# Fitting a nanobody to the UPF0102 protein ENI65_10930

The surface this nanobody covers combines a helical face, neighboring strands and loops, and an acidic tail at the end of the chain. It belongs to the UPF0102 protein ENI65_10930, from unclassified Gammaproteobacteria. All structures and binding effects here are computed predictions, not experimental measurements.

Target sequence: MDKSEIGQQAEKRACQFLQQKGFMLRQCNYRCKQGEIDLVMQDADVLVFVEVRYRKSEYFGSGAETIDSRKQKKLILSANHYLSTQAKHDHACRFDVVSLSGPLQSCTIDWIPDAFD

Starting nanobody: QVQLVESGGGLVQAGGSLRLSCAASRRILRGYAMAWFRQAPGKEREFVAKISSAGTRTTYGDSVKGRFTISRDNAEYLVYLQMDSLKPEDTAVYYCAAGPFGPGGTSPDGVDYWGQGTQVTVSS

Computed backbone of the complex, before any changes:
């Protein structure tokens, strides 16, 4: 509830972008004691856990769009909690990053599918 | 508990092929990138290949690119390494490993879980 208006709009833009790719929204802002997941989407039979990142600057540094291994572990733990409590079937899963940069109404979207490597 | 168990190692003639398998013991490895490393006697563990959590992105060490193929079956919690055109320098213990490694990461320091290893011996 207390997310900034900018953060909520960035997540909405990321969700709309992925829906145009054919994803279905399952849940937004999933939270558990291990952490949170910005978007839980589905692409065919695959559950896609999405981290949304927003920067007002359009600069792309070599590491700016990446998730370090500690953040990856938190997201994996949160996704496993979702799978054990919310999912009814044994889905394959994937982690994506959607980075938005620049003005929200005309932002650049950099989508990194299957970003955990 | 997370356990990784390799199989499929053995003795093969140069030019031959082997397929290694890695089985995970727990569903919670869903979401991890998976990798193969190898270690020859007296050497450090060397990155061989890694595959992203959903299996759509792969990375190979220079010495094996074009000869080895990593794949995974997430429904069965299996990871494979198809090794073709084997050379005596491929002789090593091969380890299954689970990340997360991070983008471009190929260091053994980034591994959370290691298998016990399987011996591959390539005779000339």
């Amino acid at each position: 509830m207390d997310k900034s208006e900018i953060g909520q709009q960035a997540e909405k833009r990321a969700c709309q972008f992925l829906q145009q790719k054919g994803f279905m929204l399952r849940q937004c802002n999933y939270r558990c004691k291990q952490g949170e997941i910005d978007l839980v989407m589905q692409d065919a039979d695959v559950l896609v856990f999405v981290e949304v990142r927003y920067r007002k600057s359009e600069y792309f540094g070599s590491g700016a769009e990446t998730i370090d291994s500690r953040k990856q572990k938190k997201l994996i733990l949160s996704a496993n909690h979702y799978l054990s409590t919310q999912a009814k079937h044994d889905h394959a899963c994937r982690f994506d990053v959607v980075s938005l940069s620049g003005p929200l109404q005309s932002c650049t979207i950099d989508w990194i599918p299957d970003a955990f490597d | 508990q997370v356990q990784l168990v390799e199989s499929g190692g053995g003795l093969v003639q140069a030019g031959g092929s082997l397929r290694l398998s890695c089985a995970a013991s727990r569903r919670i490895l869903r979401g991890y990138a998976m990798a193969w490393f190898r270690q020859a006697p007296g050497k450090e563990r060397e990155f061989v290949a890694k595959i992203s959590s959903a299996g759509t992105r792969t990375t190979y060490g220079d010495s094996v690119k074009g000869r080895f193929t990593i794949s995974r079956d997430n429904a069965e919690y299996l990871v494979y390494l198809q090794m073709d055109s084997l050379k005596p320098e491929d002789t090593a213990v091969y380890y299954c490993a689970a990340g997360p490694f991070g983008p471009g990461g190929t260091s053994p320091d980034g591994v959370d879980y290691w298998g016990q290893g399987t011996q591959v011996t390539v005779s000339s």

Numbering is sequential along each chain, not an antibody scheme. Of the nanobody's three binding loops, CDR1 starts near target I76, N80 and D90, CDR2 gathers around target D114, and CDR3 reaches target K73 and D117. Every edit is to the nanobody and builds on the best design so far.

## 1. What do R57K and P100A do?

In CDR2, R57 forms a salt bridge with target D117 and a hydrogen bond to the D114 backbone. In CDR3, P100 rests against target S69, Q72 and K73.

The design ranks far higher, and both edits carry forward. K57 now bonds to the backbone of target P113, while A100 stays against Q72 and K73 and gains a backbone hydrogen bond to S69. Removing proline's ring may free the backbone for that bond, though neither edit can be credited alone.

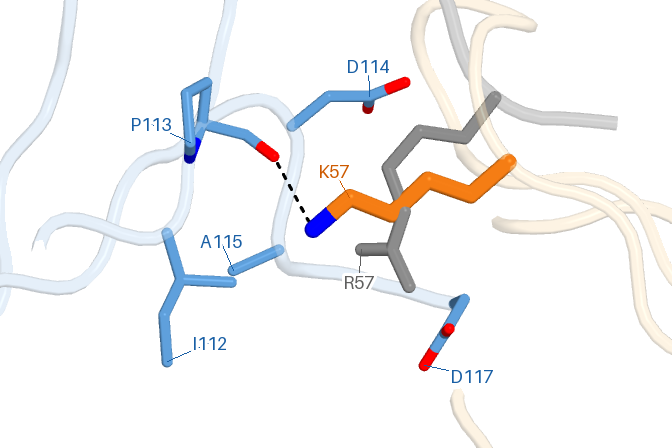
R57K beside target P113, D114 and D117, with the old side chain gray, the new one orange and the target blue. Each close-up shows one of several predicted models, with close polar atoms joined by dashes; some don't hold up in repeat predictions, and the text doesn't count them.

## 2. How do K57R and F101L fare?

K57 bonds to target P113, while F101 in CDR3 lies against target D117 and shares a backbone hydrogen bond with it. Predicted affinity falls sharply. No reliable pose emerges, so the restored arginine and the lost aromatic ring both remain suspects.

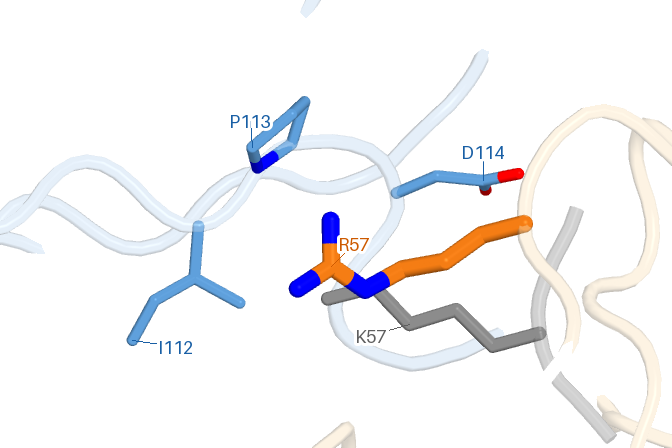
K57R near target I112, P113 and D114.

## 3. What about F101M alone?

Flexible methionine replaces the phenylalanine beside target D117. This is predicted to be severely damaging, and the nanobody's placement becomes uncertain. Hydrophobicity alone seems insufficient here, so the ring's shape may matter.

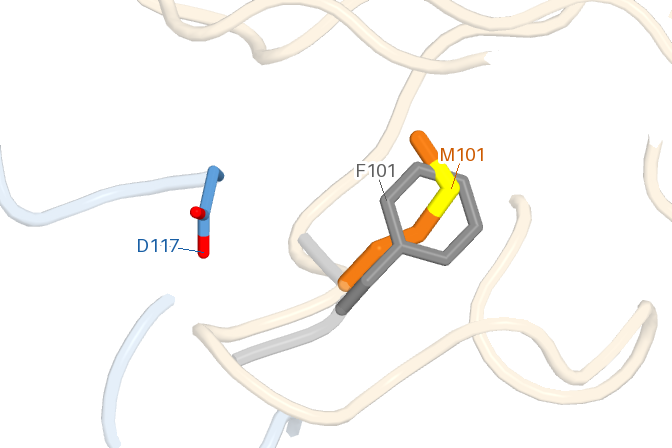
F101M overlaid on the earlier pose, beside target D117.

## 4. Where do Y32I and T56N lead?

Y32 in CDR1 touches target I76, and T56 in CDR2 hydrogen-bonds to target D114 through both backbone and side chain. The pair ranks far lower, without a dependable structure. Losing either tyrosine's broad face or threonine's hydroxyl could be responsible.

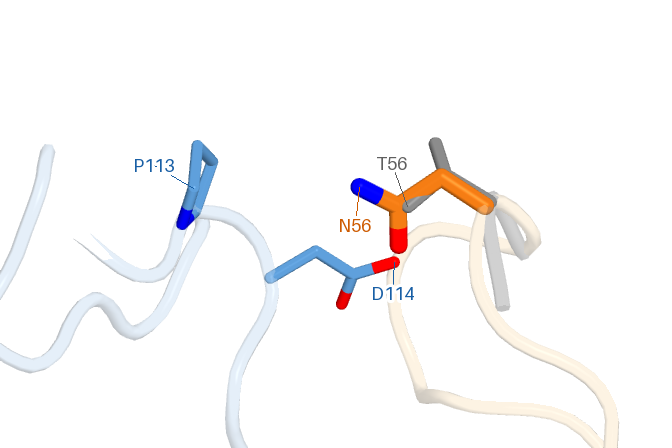
T56N on the earlier pose, with target P113 and D114.

## 5. What happens with F101K and P103N?

Both CDR3 sites become polar: F101 contacts target D117, and P103 touches target T66. The edits are predicted to destabilize the complex greatly, and their contacts are uncertain. Lysine might seem a natural partner for aspartate, but any attraction apparently fails to offset replacing the two rings.

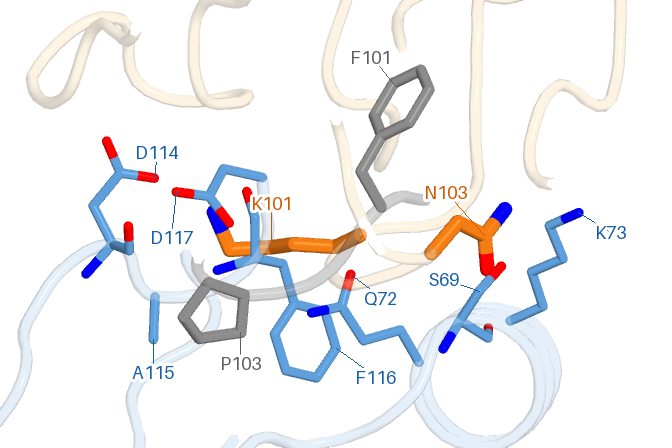
F101K and P103N on the earlier pose, near target S69, K73 and D117.

## 6. How do L29Y and A100G compare?

L29 in CDR1 sits against target I76 and N80, while A100 meets target S69, Q72 and K73. Predicted affinity drops steeply, leaving no trustworthy pose. Tyrosine may crowd the helix, or glycine may loosen CDR3.

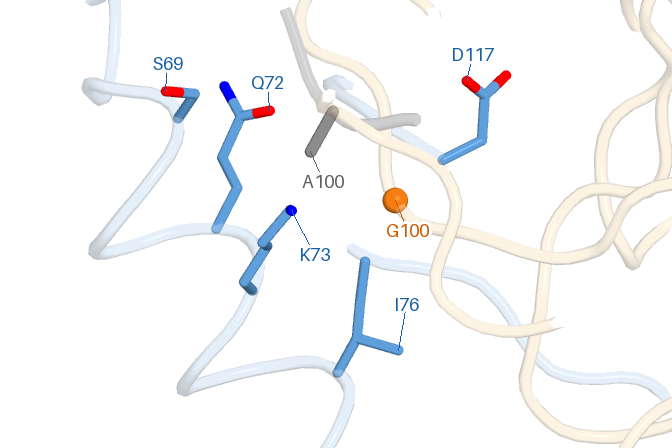
A100G beside target S69, Q72 and K73.

## 7. What does S53T change?

S53 in CDR2 hydrogen-bonds to target D114 and pairs backbones with F116. Threonine, which adds a methyl group, is predicted to be advantageous and joins the best design so far.

T53 keeps the F116 bond and engages D114 through its backbone, while binder S52 loses contact with target D117. The branched side chain may steady the loop, but the contacts do not clearly explain the gain.

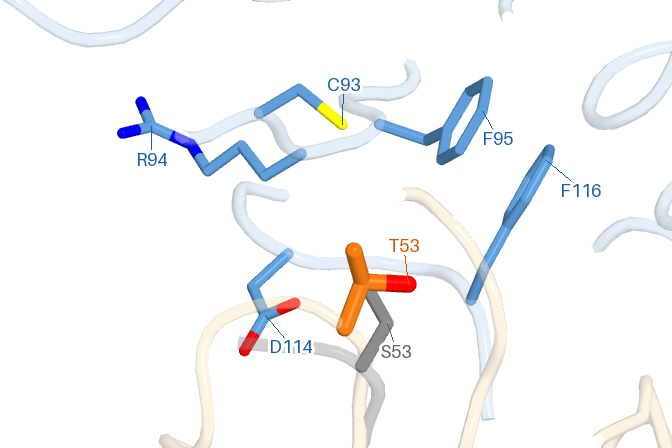
S53T among target R94, D114 and F116.

## 8. What follows from R27H and A100V?

R27 in CDR1 only grazes target N80 and L83. A100 bonds to target S69 and touches Q72 and K73. This design ranks lower.

H27 brushes N80, and V100 keeps its neighbors but loses the S69 bond. Binder S52 regains contact with target D117, but K50 loses its salt bridge there, and binder G110 its bond to target K73. Valine's bulk may shift CDR3, though its effect is not isolated.

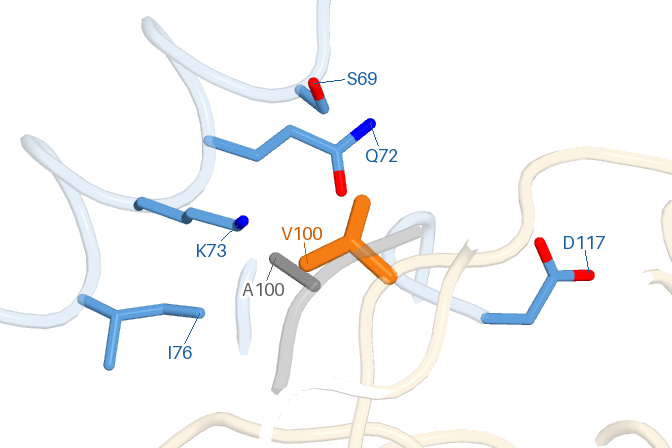
A100V near target S69, Q72 and K73.

## 9. Does K57L make a difference?

Leucine replaces the lysine bonded to the backbone of target P113, and predicted affinity falls a long way. L57 merely skims target D114 and D117. Binder S52 picks up contact with D117, but A100 loses its bond to target S69. The site probably favors a long hydrogen-bond donor, a role leucine's side chain cannot fill.

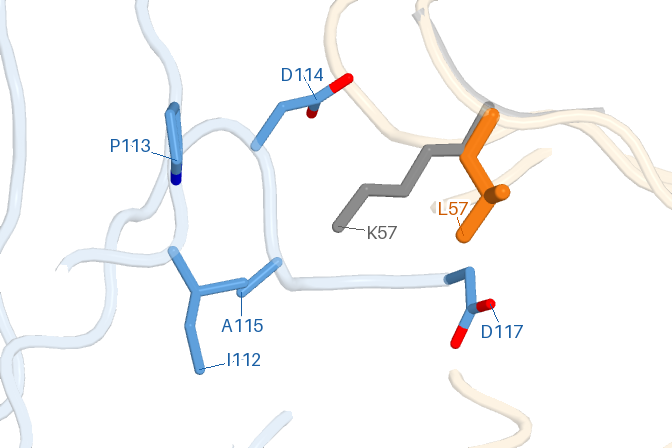
K57L with target P113, D114 and D117.

## 10. What do G31D and F101S bring?

G31 in CDR1 lightly touches target I76, C93 and F95, while F101 lies against target D117. The combination is predicted to be very damaging, and no pose is convincing. Another loss of phenylalanine could explain it, as could a charge beside hydrophobic residues.

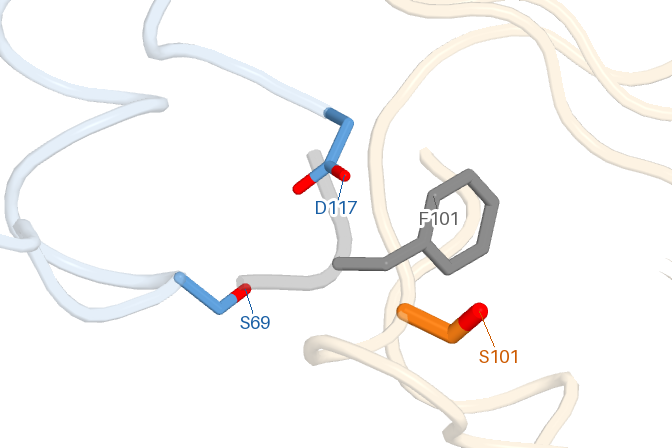
F101S on the earlier pose, near target S69 and D117.

## 11. How does F101H fare?

This edit puts a smaller, more polar aromatic ring at the contact with target D117. It ranks far lower, with the binding geometry unresolved. Together with F101M, it suggests a need for phenylalanine's particular combination of shape and hydrophobicity.

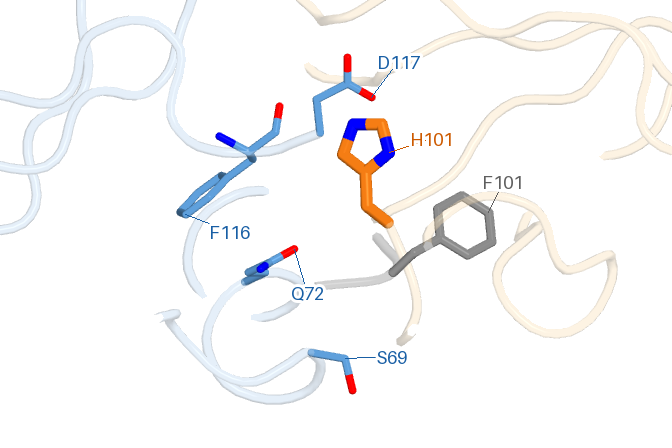
F101H beside target S69, F116 and D117.

## 12. What comes of T53I and G102P?

Both original residues make backbone hydrogen bonds: T53 to target D114 and F116, and G102 in CDR3 to target D117. The pair is predicted to destabilize the complex strongly. Its contacts cannot be trusted, but proline lacks a backbone NH and isoleucine lacks threonine's hydroxyl, so either might upset the loops.

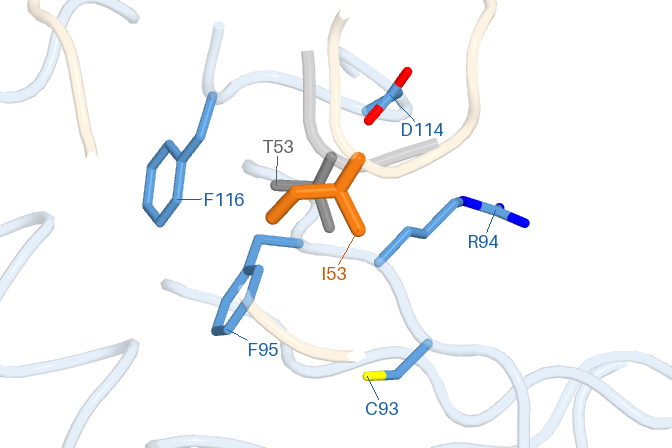
T53I among target R94, D114 and F116.

## 13. And T53L with K57I?

Hydrophobic residues replace T53, bonded to target D114 and F116, and K57, bonded to target P113. The result ranks far lower and cannot be placed reliably. That fits the earlier K57L result, although leucine at 53 may contribute.

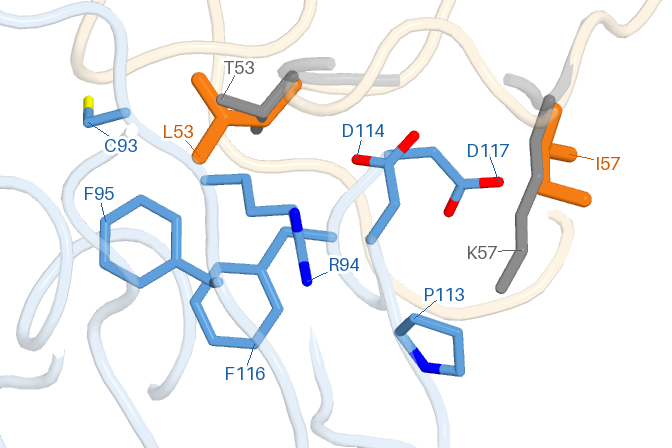
T53L and K57I on the earlier pose, with target P113, D114 and F116.

## 14. What is the effect of S52E and G102E?

S52 in CDR2 hydrogen-bonds to target D114, and G102 pairs backbones with target D117. Predicted affinity plunges. With no clear pose, the reason is a guess: the glutamates may crowd the acidic tail or be repelled by it.

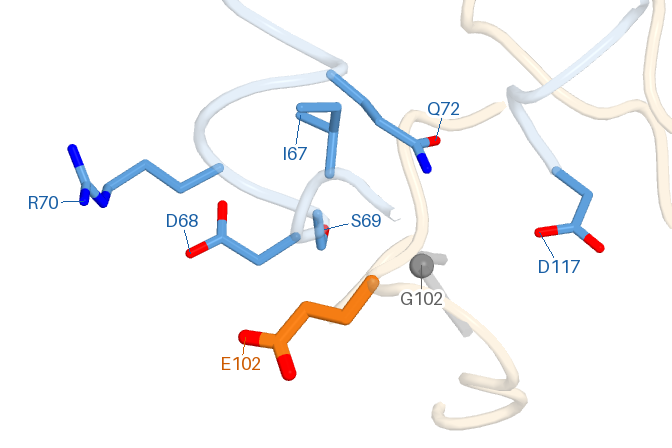
G102E on the earlier pose, near target D68, S69 and D117.

## 15. Where do S52N and A54K rank?

Both S52 and A54 hydrogen-bond to target D114, and A54 also rests against target R94. The design ranks far lower, its arrangement uncertain. Larger side chains may not fit this CDR2 turn, and lysine could also repel R94.

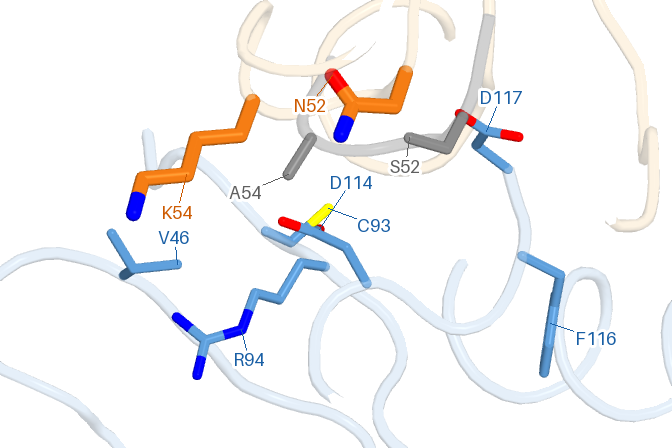
S52N and A54K around target R94, D114 and D117.

## 16. What happens with I28T and G31V?

In CDR1, the I28 backbone bonds to target N80, while G31 has only glancing contact with target I76, C93 and F95. Predicted affinity rises, and both edits are kept.

T28 retains the bond and also nestles against N80, while V31 settles onto C93 and F95. Valine plausibly fills hydrophobic space that glycine leaves open, but the two contributions cannot be separated.

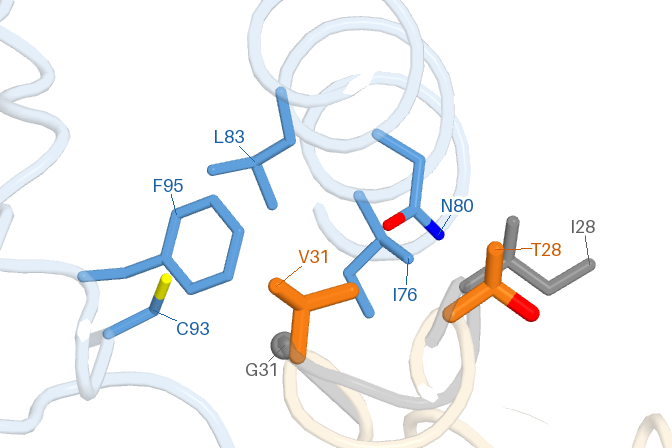
I28T and G31V near target N80, C93 and F95.

## What does this target want from a binder?

Design 16 is the best overall. It carries I28T, G31V, S53T, R57K and P100A, ranks far higher than the start, and has a confidently modelled interface.

Final sequence: QVQLVESGGGLVQAGGSLRLSCAASRRTLRVYAMAWFRQAPGKEREFVAKISTAGTKTTYGDSVKGRFTISRDNAEYLVYLQMDSLKPEDTAVYYCAAGAFGPGGTSPDGVDYWGQGTQVTVSS

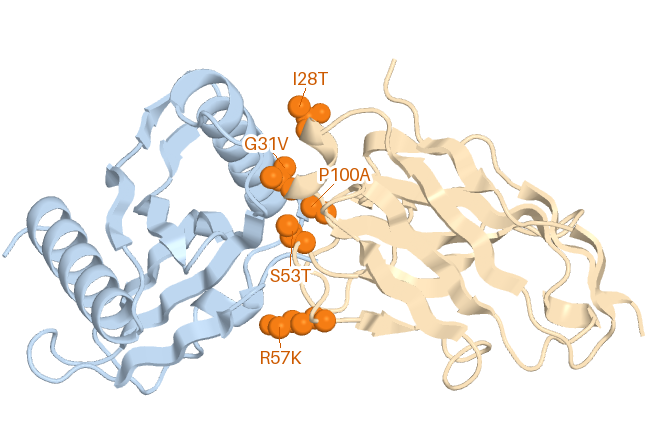
The final complex, with the target pale blue, the nanobody pale orange and side chains changed from the start as orange spheres.

The predictions favor a hydrogen-bond network around the target's tail. Small binder residues at 52 to 56 surround target D114, with threonine preferred over serine at 53. Binder K57 reaches the backbone of target P113, and K50 pairs with target D117. The backbones of binder F101 and G102 also hold D117, and every design replacing either ranks far lower.

Along the helical face, the favored design has compact alanine at binder position 100 beside target S69, and binder D112 forms a salt bridge with target K73. In CDR1, T28 meets target N80, hydrophobic V31 covers C93 and F95, aromatic Y32 touches I76, and R27 and R30 pair with D90.

The clearest predicted things to avoid are replacing F101 and putting leucine at 57. Paired edits also caution, less directly, against larger side chains at 52, 54 and 102, leucine or isoleucine at 53, glycine or valine at 100, and added negative charge near the acidic tail.